Antibody variants against a clostridial nucleotidyltransferase domain protein

Our target was a polymerase beta nucleotidyltransferase domain-containing protein from Clostridia.

The target sequence, whose residues take no prefix: MKRGGKIIKDDITFALRRYFAKKENVPFAYLFGSYAREKQKESSDIDIAVYLSGTPQDEFFKCKLEFKTELEEIFKKPVDVVIMNSAPPLLNHEIFKDGVLIKNADPSLLSDFRRKNFYFYLDQMYIINTYLKSTKEKIREKLR

The starting antibody Fv, numbered sequentially along its heavy (H:) and light (L:) chains: VH: QVQLQESGPGLVKPSQTLSLTCSFSGFDPNPLVAIWGWIRQPSGKGLEWLAYILPDALKTYNPSLKSRLTISKDTSKNQVSLKITSVTAADTAVYFCARIESTFFRYWGQGTLVTVSS VL: DIQMTQSTSSLSASVGDRVTITCRASQRVGKELAWYQQKPGKAVKLLIYYVNQLQSGVPSRFSGSGSGTDYTLTISSLQQEDFATYFCQQAEQDPLTFGQGTKLEIK

The two are predicted to dock like this:
């Protein structure tokens, strides 16, 4: 199913590009997760990340649900939608690293968001690495 | 083995509706995404995309013919259909159906000639 | 709309020749470019997709290249069965559009 995985990814991407072309409040979006990596199983959800522009934060959940419902009607499979505006920096980093860009109507906005997210990602990684170092020291002390 | 085969009327009079059917077989019976399209070619001329369909969700038409075109899929019959209303001699062409895979028209039917003439 | 232009409508060459067919897009199409072969009375055949990916069963003498707006199809050593018309096609945006075709005639 190696060719099948790439064909599936390409065909999902074809459909997503046409779907989001009509969504003026979405300047950029990604396919991510197992379908983007071509490692999906029959049970896998389709993972979509969107950035919202001109949408108040208290409407993010409504937009998320509308995208989920419409996309599930298209694909007849569970779809998870992430609103990148409020997603954790580590998740957005993984989306930028491994995701497939399916819309980019505002390249400057995307570039600015990637840069800001990267700085937040670095801060988050510093905290994680400091915690891991402390945990390793505690384990070594117990083993002595 | 995958197959697509177009079926059409051969001859249609001006102002009538042209109806085309594409029968397909050998494809995955439950695909996650199945995209079917229609393309035509007037004699001695180039290829013109008409429409594609992602069943139950997306239908897209060439803007130059949009108001005259209807694409549909009958899942129970493994068929995709195209209708063109108010035909003229300019609609005389060979009509192809095709399956889109990896963005492009990967599998094509043999084509069916439709002539619009009095 | 993106217009695809194949400036050469007809090209003559001999068996064994290296042949290049060109295609220009009115806007950037990136990797969303394919080449098709059509022989008289035959179904259209996908040759190359995503600019340079060879479709299964297509001989290795066919290759594609290009980026941005300028693309080429190359046949490294022309064979008699390569007499056909060749079309480029973009899928970057709707409407999907084809070049006008380049007819390759073997001397």
């Amino acid at each position: 199913m190696k060719r099948g995985g790439k064909i599936i990814k390409d065909d999902i991407t074809f459909a997503l590009r046409r779907y989001f072309a009509k969504k003026e409040n979405v300047p950029f979006a990604y396919l991510f997760g197992s379908y983007a990596r071509e490692k999906q199983k029959e049970s896998s959800d389709i993972d979509i990340a969107v950035y919202l522009s001109g949408t108040p934060q208290d409407e993010f959940f409504k937009c998320k649900l509308e995208f989920k419902t419409e996309l599930e009607e298209i694909f007849k499979k569970p779809v998870d939608v992430v609103i990148m505006n409020s997603a954790p920096p580590l998740l957005n980093h993984e989306i930028f690293k491994d995701g497939v860009l399916i819309k980019n109507a505002d390249p400057s906005l995307l570039s600015d968001f990637r840069r800001k997210n990267f700085y937040f990602y670095l801060d988050q990684m510093y905290i994680i690495n400091t915690y891991l170092k402390s945990t390793k020291e505690k384990i070594r002390e117990k083993l002595r | 083995q995958v197959q697509l085969q177009e079926s059409g009327p051969g001859l249609v009079k001006p102002s009538q509706t042209l109806s085309l059917t594409c029968s397909f077989s050998g494809f995955d019976p439950n695909p996650l995404v199945a995209i079917w399209g229609w393309i035509r070619q007037p004699s001695g001329k180039g290829l013109e995309w008409l429409a594609y369909i992602l069943p139950d969700a997306l239908k897209t038409y060439n803007p130059s013919l949009k108001s005259r075109l209807t694409i549909s899929k009958d899942t129970s019959k493994n068929q995709v259909s195209l209708k063109i209303t108010s035909v003229t001699a300019a609609d005389t062409a060979v009509y192809f159906c095709a399956r889109i895979e990896s963005t492009f028209f990967r599998y094509w039917g043999q084509g069916t000639l439709v002539t619009v003439s009095s | 709309d993106i217009q695809m232009t194949q400036s050469t409508s007809s090209l003559s060459a001999s068996v064994g020749d290296r042949v290049t067919i060109t295609c220009r897009a009115s806007q950037r199409v990136g990797k969303e470019l394919a080449w098709y072969q059509q022989k008289p009375g035959k179904a259209v055949k996908l040759l190359i997709y995503y600019v340079n990916q060879l479709q299964s069963g297509v001989p290795s003498r066919f290759s594609g290249s290009g980026s941005g707006t300028d693309y080429t199809l190359t046949i490294s050593s022309l064979q008699q069965e390569d007499f056909a018309t060749y079309f480029c096609q973009q899928a970057e945006q709707d409407p999907l559009t084809f070049g006008q075709g380049t007819k390759l005639e073997i001397k």

Every structure and binding effect described here was predicted by computer, not measured.

We begin with phenylalanine in place of H:Leu58, in CDR-H2. This variant scored far below the starting design, our first baseline. The leucine had only grazed the target's Ala15, and with phenylalanine the complex could not be modelled reliably. The rigid ring may have lacked room in the loop as it then stood.

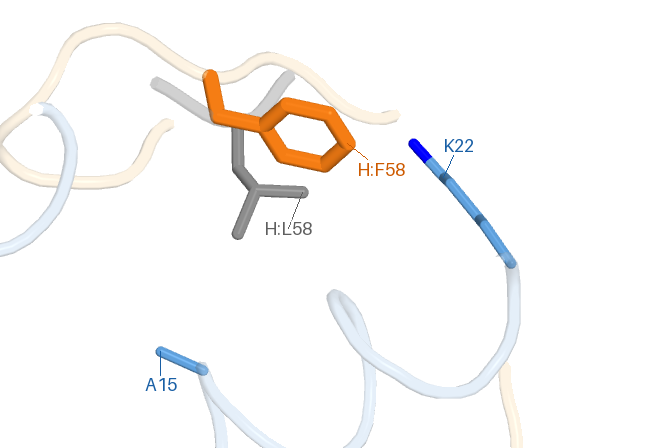
Phenylalanine (new, orange) in place of H:Leu58 (old, gray), overlaid on the baseline pose near target Ala15 and Lys22 (blue). Here and below, any dashes link polar atoms that lie close in one sampled model; a bond that most other predictions lack is treated as absent in the text.

Next came serine in place of H:Glu101, in CDR-H3, a change predicted to be strongly deleterious. The glutamate had rested against Ile7 in a target helix, and the variant had no dependable binding pose. Remember that glutamate has a nonpolar stem beneath its charge. Serine offers neither the reach nor the charge, and either loss could have mattered.

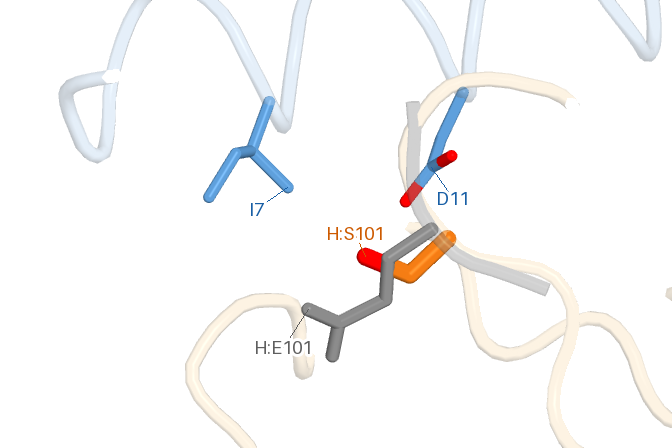
Serine in place of H:Glu101, with target Ile7 and Asp11.

Now take two changes together in CDR-H2: isoleucine in place of H:Leu54 and phenylalanine in place of H:Leu58. This was a better predicted binder, and it became the baseline. Position 54 moved its contact from the target's Ile74 to Ala15, while the new ring lay against Arg18, whose long, flat-tipped side chain suits an aromatic partner. Elsewhere, the backbone of H:Val33 gained a hydrogen bond to Arg3, although that target arginine also came close to the similarly charged H:Arg99.

Notice that the same phenylalanine had fared very badly alone. Isoleucine branches nearer the backbone than leucine, so perhaps it left space for the ring. It was never tried by itself, however, so we cannot divide the credit.

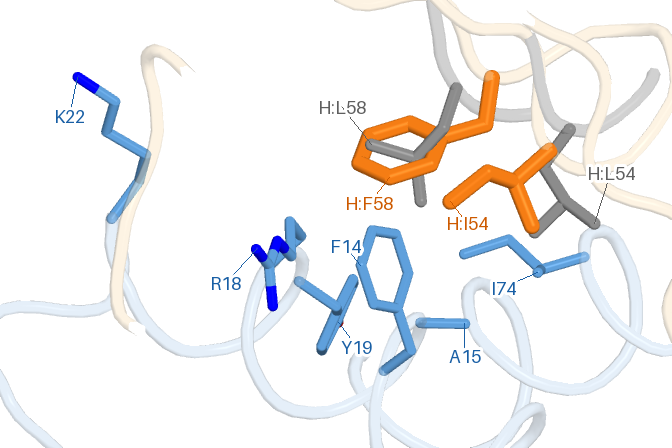
Isoleucine in place of H:Leu54 and phenylalanine in place of H:Leu58, with target Phe14, Ala15, Arg18 and Ile74.

Over in CDR-L2, glutamate in place of L:Gln53 was predicted to be neutral. Neither residue made lasting contact with the target, so the added charge presumably had little to attract or repel. The baseline kept its glutamine.

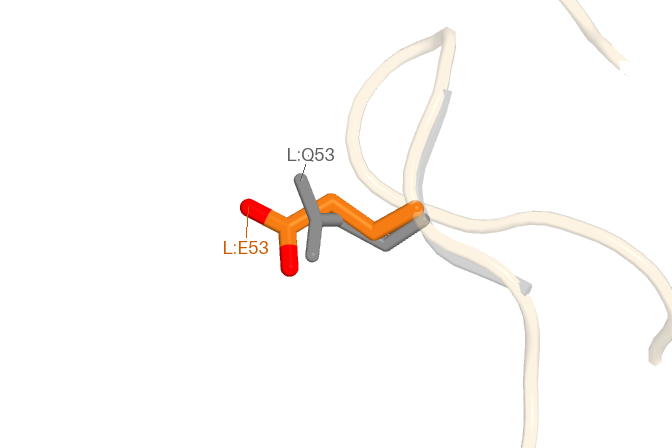
Glutamate in place of L:Gln53, with no target residue near enough to show.

Another variant combined arginine in place of H:Val33, in CDR-H1, with glutamate in place of L:Tyr50, in CDR-L2. The pair was expected to reduce affinity sharply. The valine had nestled among the target's Asp11, Ile12 and Phe75, and the tyrosine had leaned on Asp10 and hydrogen-bonded to it. No credible complex emerged. A long, charged side chain in a largely nonpolar spot could explain that, as could an acid facing Asp10, but this variant did not separate the two.

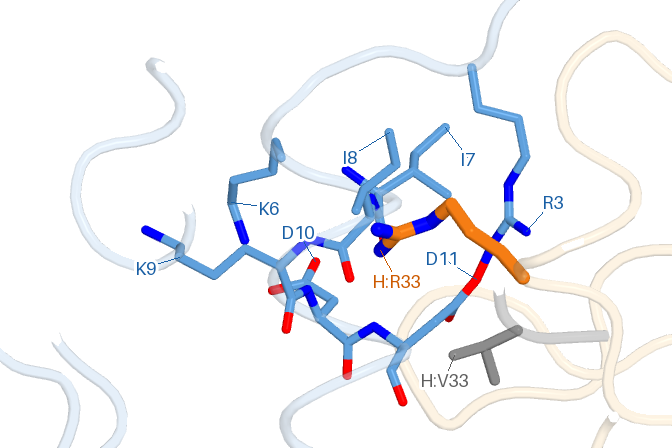
Arginine in place of H:Val33, overlaid on the baseline pose near target Arg3, Ile7, Asp10 and Asp11.

What about glutamate in place of H:Thr103, in CDR-H3? That was predicted to be very harmful. The threonine had sat against the target's Phe14, and with glutamate the antibody's placement became uncertain. A carboxylate is costly to bury beside a nonpolar ring, and nearby Asp10 may have added repulsion.

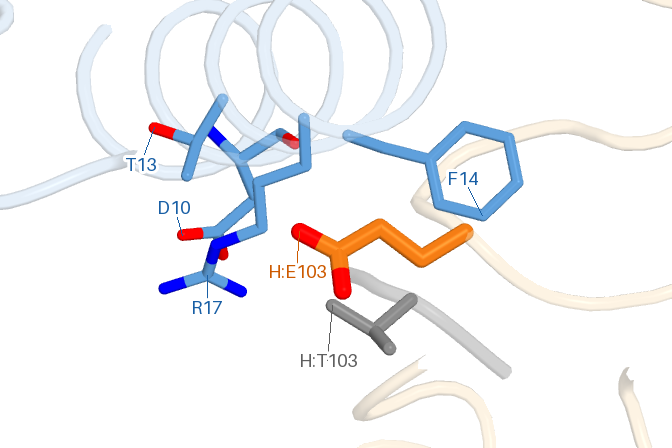
Glutamate in place of H:Thr103, with target Asp10, Thr13, Phe14 and Arg17.

One residue earlier, tyrosine in place of H:Ser102 made a much poorer predicted binder. The serine had fitted against the target's Asp10 and hydrogen-bonded to it, while its backbone bonded to Asp11. Tyrosine also carries a hydroxyl, but at the far end of a large ring. It probably could not reproduce that close approach, and no reliable pose was found.

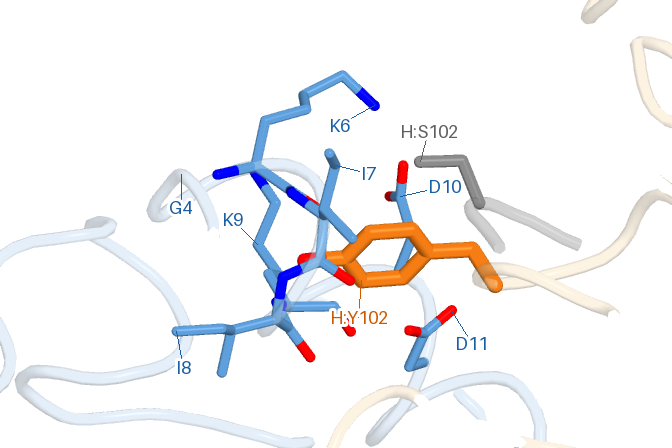
Tyrosine in place of H:Ser102, overlaid on the baseline pose near target Lys6, Ile7, Asp10 and Asp11.

Back in CDR-H1, isoleucine in place of H:Val33 scored about level with the baseline and was not kept. It preserved the contacts with the target's Asp11 and Phe75, but lost Ile12 and the backbone hydrogen bond to Arg3. Meanwhile, L:Glu92 gained a salt bridge to Arg17. The site seemed to tolerate a slightly larger branched side chain without profiting from it.

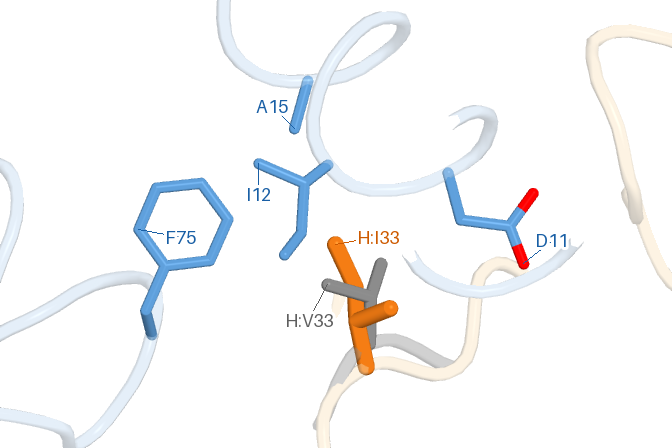
Isoleucine in place of H:Val33, with target Asp11, Ile12, Ala15 and Phe75.

In CDR-L3, tryptophan in place of L:Asp94 was expected to reduce affinity greatly. The aspartate had formed a salt bridge with the target's Arg18, and the variant could not be placed with any certainty. Tryptophan can stack on arginine, but here its bulk was apparently no substitute for a compact negative charge.

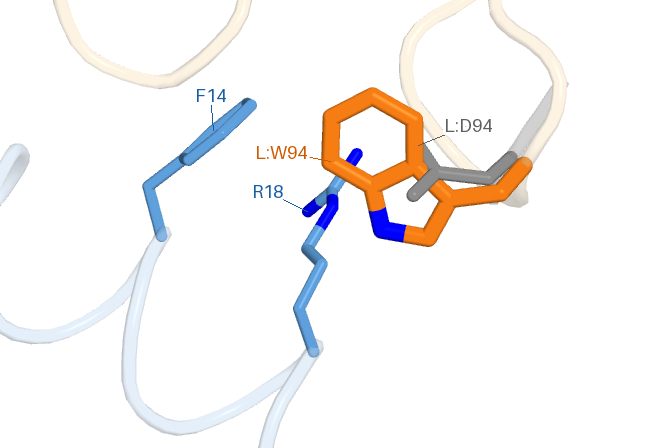
Tryptophan in place of L:Asp94, overlaid on the baseline pose near target Phe14 and Arg18.

Then came aspartate in place of H:Leu32, in CDR-H1, which scored far below the baseline. Consider what had surrounded the leucine: the target's Ile12, Tyr35, Ile46 and Lys77. You might expect the lysine to welcome an acid, yet no convincing complex resulted. This patch is mostly hydrophobic, and aspartate would likely have filled it poorly while paying to shed its water.

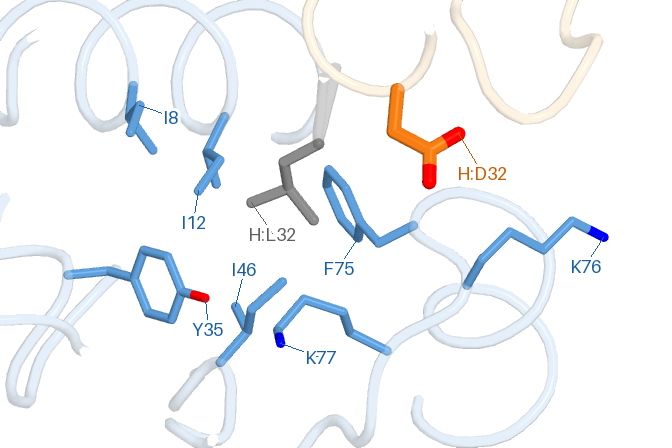
Aspartate in place of H:Leu32, overlaid on the baseline pose near target Ile12, Tyr35, Ile46 and Lys77.

Asparagine in place of L:Ala91, in CDR-L3, was predicted to be highly deleterious. The alanine had hydrogen-bonded to the target's Arg18 through its backbone, which asparagine could in principle do too. Still, the variant had no trustworthy pose, perhaps because the larger side chain crowded its neighbours and shifted the loop.

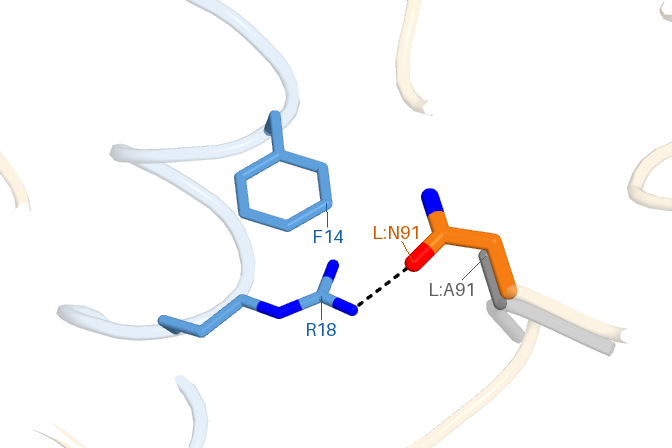
Asparagine in place of L:Ala91, with target Phe14 and Arg18.

Returning to CDR-H2, we reach glycine in place of H:Thr60. This change was predicted to be beneficial, and it joined H:Ile54 and H:Phe58 in the baseline. Neither threonine nor glycine touched the target consistently, so the contacts do not explain the gain. Glycine's backbone freedom may have helped the loop settle, but that is conjecture.

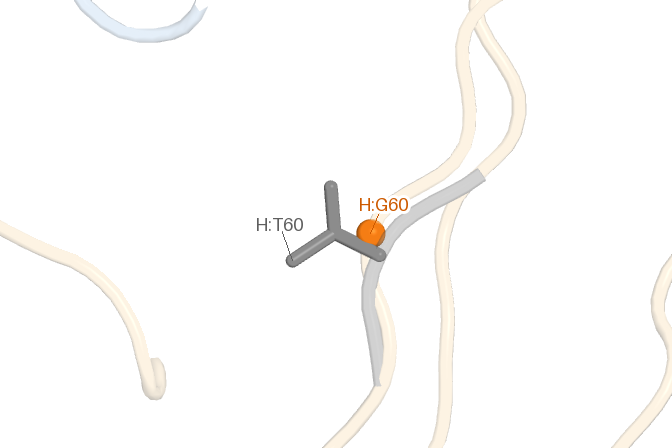
Glycine in place of H:Thr60, with no target residue near enough to show.

With methionine in place of H:Tyr52, in the same loop, the antibody was a far poorer predicted binder. The tyrosine had lain against the target's Phe14 and Arg18, a helical turn apart, and without it the binding mode was unresolved. A flexible methionine probably could not span them as the broad, rigid ring had.

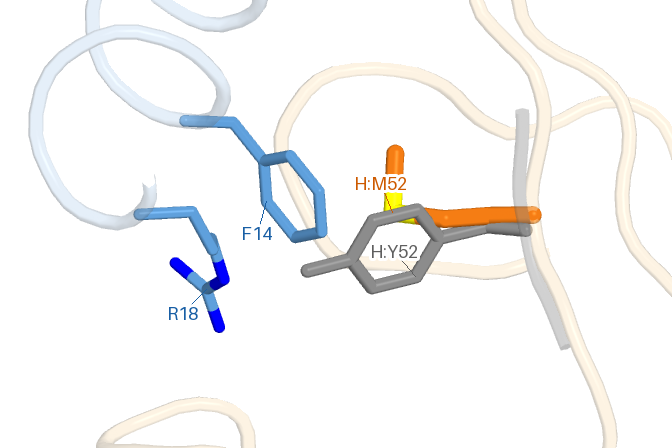
Methionine in place of H:Tyr52, overlaid on the baseline pose near target Phe14 and Arg18.

Next, in CDR-H3, threonine in place of H:Ser102 was predicted to be severely harmful. The serine had still been bonded to the target's Asp10 and Asp11, whereas threonine yielded no dependable complex. Threonine keeps the hydroxyl and adds only a methyl group. Taken with the tyrosine variant, this suggested a site with almost no spare room.

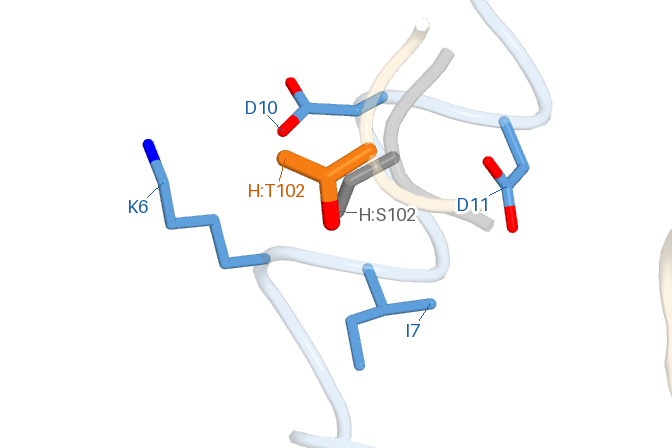
Threonine in place of H:Ser102, with target Lys6, Ile7, Asp10 and Asp11.

Tyrosine in place of L:Ala91, in CDR-L3, scored a long way below the baseline. In this baseline the alanine had no persistent contact with the target, yet replacing it left the pose in doubt. Asparagine and tyrosine are both larger and more polar than alanine, so a need for a small residue would account for both results.

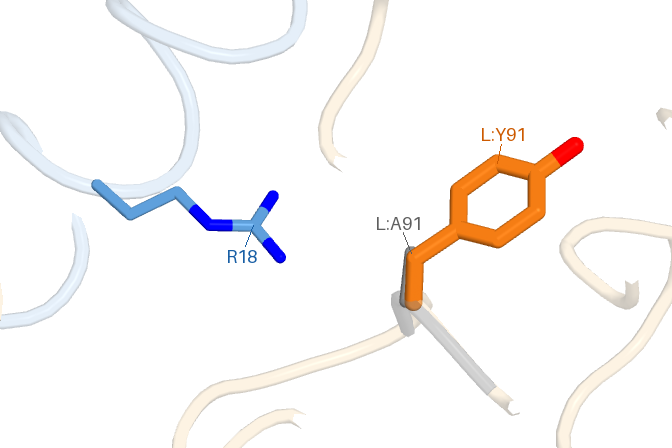
Tyrosine in place of L:Ala91, overlaid on the baseline pose near target Arg18.

Now consider asparagine in place of H:Pro55, in CDR-H2. It was expected to enhance affinity greatly, and it entered the baseline. The proline had made no stable contact, whereas asparagine hydrogen-bonded to the target backbone at Glu73 and Ile74. These residues lie near the end of a helix, where carbonyls often lack partners. An amide can donate hydrogen bonds to them and proline cannot, which plausibly explains the gain, though releasing proline's constraint on the loop may also have helped.

The neighbouring contacts shifted too. H:Ala57 picked up the target's Glu73, H:Phe58 gained Ala15 and lost Tyr19, and H:Ile54 let go of Phe14 and Ala15.

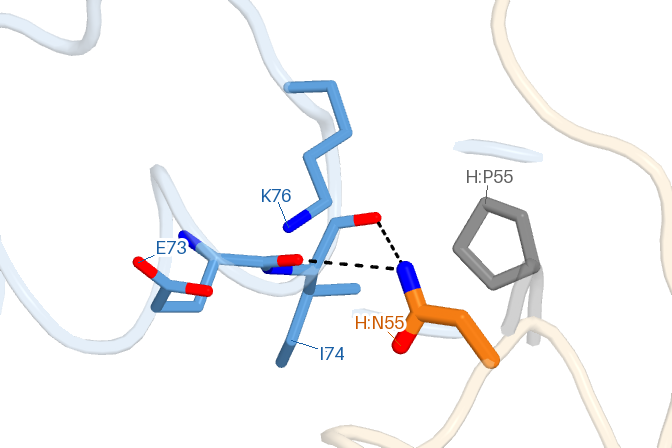
Asparagine in place of H:Pro55, with target Glu73, Ile74 and Lys76.

That variant was the best of the series. It carried H:Ile54, H:Asn55, H:Phe58 and H:Gly60 with an unchanged light chain, had a confidently modelled interface, and was a far better predicted binder than the start.

Its sequence: VH: QVQLQESGPGLVKPSQTLSLTCSFSGFDPNPLVAIWGWIRQPSGKGLEWLAYIINDAFKGYNPSLKSRLTISKDTSKNQVSLKITSVTAADTAVYFCARIESTFFRYWGQGTLVTVSS VL: DIQMTQSTSSLSASVGDRVTITCRASQRVGKELAWYQQKPGKAVKLLIYYVNQLQSGVPSRFSGSGSGTDYTLTISSLQQEDFATYFCQQAEQDPLTFGQGTKLEIK

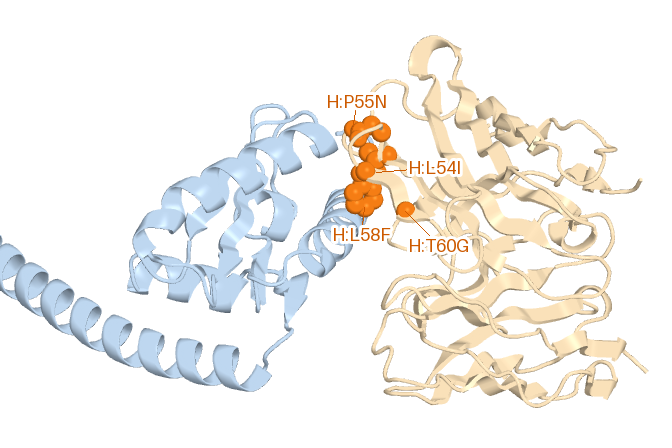
The whole final complex, with the target pale blue, the antibody pale orange and the side chains that differ from the start as orange spheres.

So what does this target want from a binder? The predictions favored nonpolar cover for its hydrophobic surface: H:Leu32 against Ile12 and Tyr35, valine or isoleucine at H:33 against Phe75, and H:Tyr52 and H:Thr103 on Phe14, alongside the untested H:Ile35 and H:Ile100. In CDR-H2 they favored asparagine at H:55 to bond with the backbone of Glu73 and Ile74, and glycine at H:60. Phenylalanine at H:58 was favored only in company with isoleucine at H:54.

They also favored closely fitted partners for the target's charges. Asp10 took hydrogen bonds from H:Ser102 and L:Tyr50. Its arginines met acids in the final model, with L:Asp94 at Arg18, H:Glu101 at Arg3, and L:Glu32 and L:Glu92 at Arg17, although those last two were never varied.

As for what to avoid, the predictions argued against enlarging H:Ser102 or L:Ala91, putting acids at H:32 or H:103, giving up the ring at H:52, and removing the acids at H:101 or L:94. The binder they preferred was small where space seemed tight, nonpolar over the hydrophobic patches, and acidic opposite the arginines.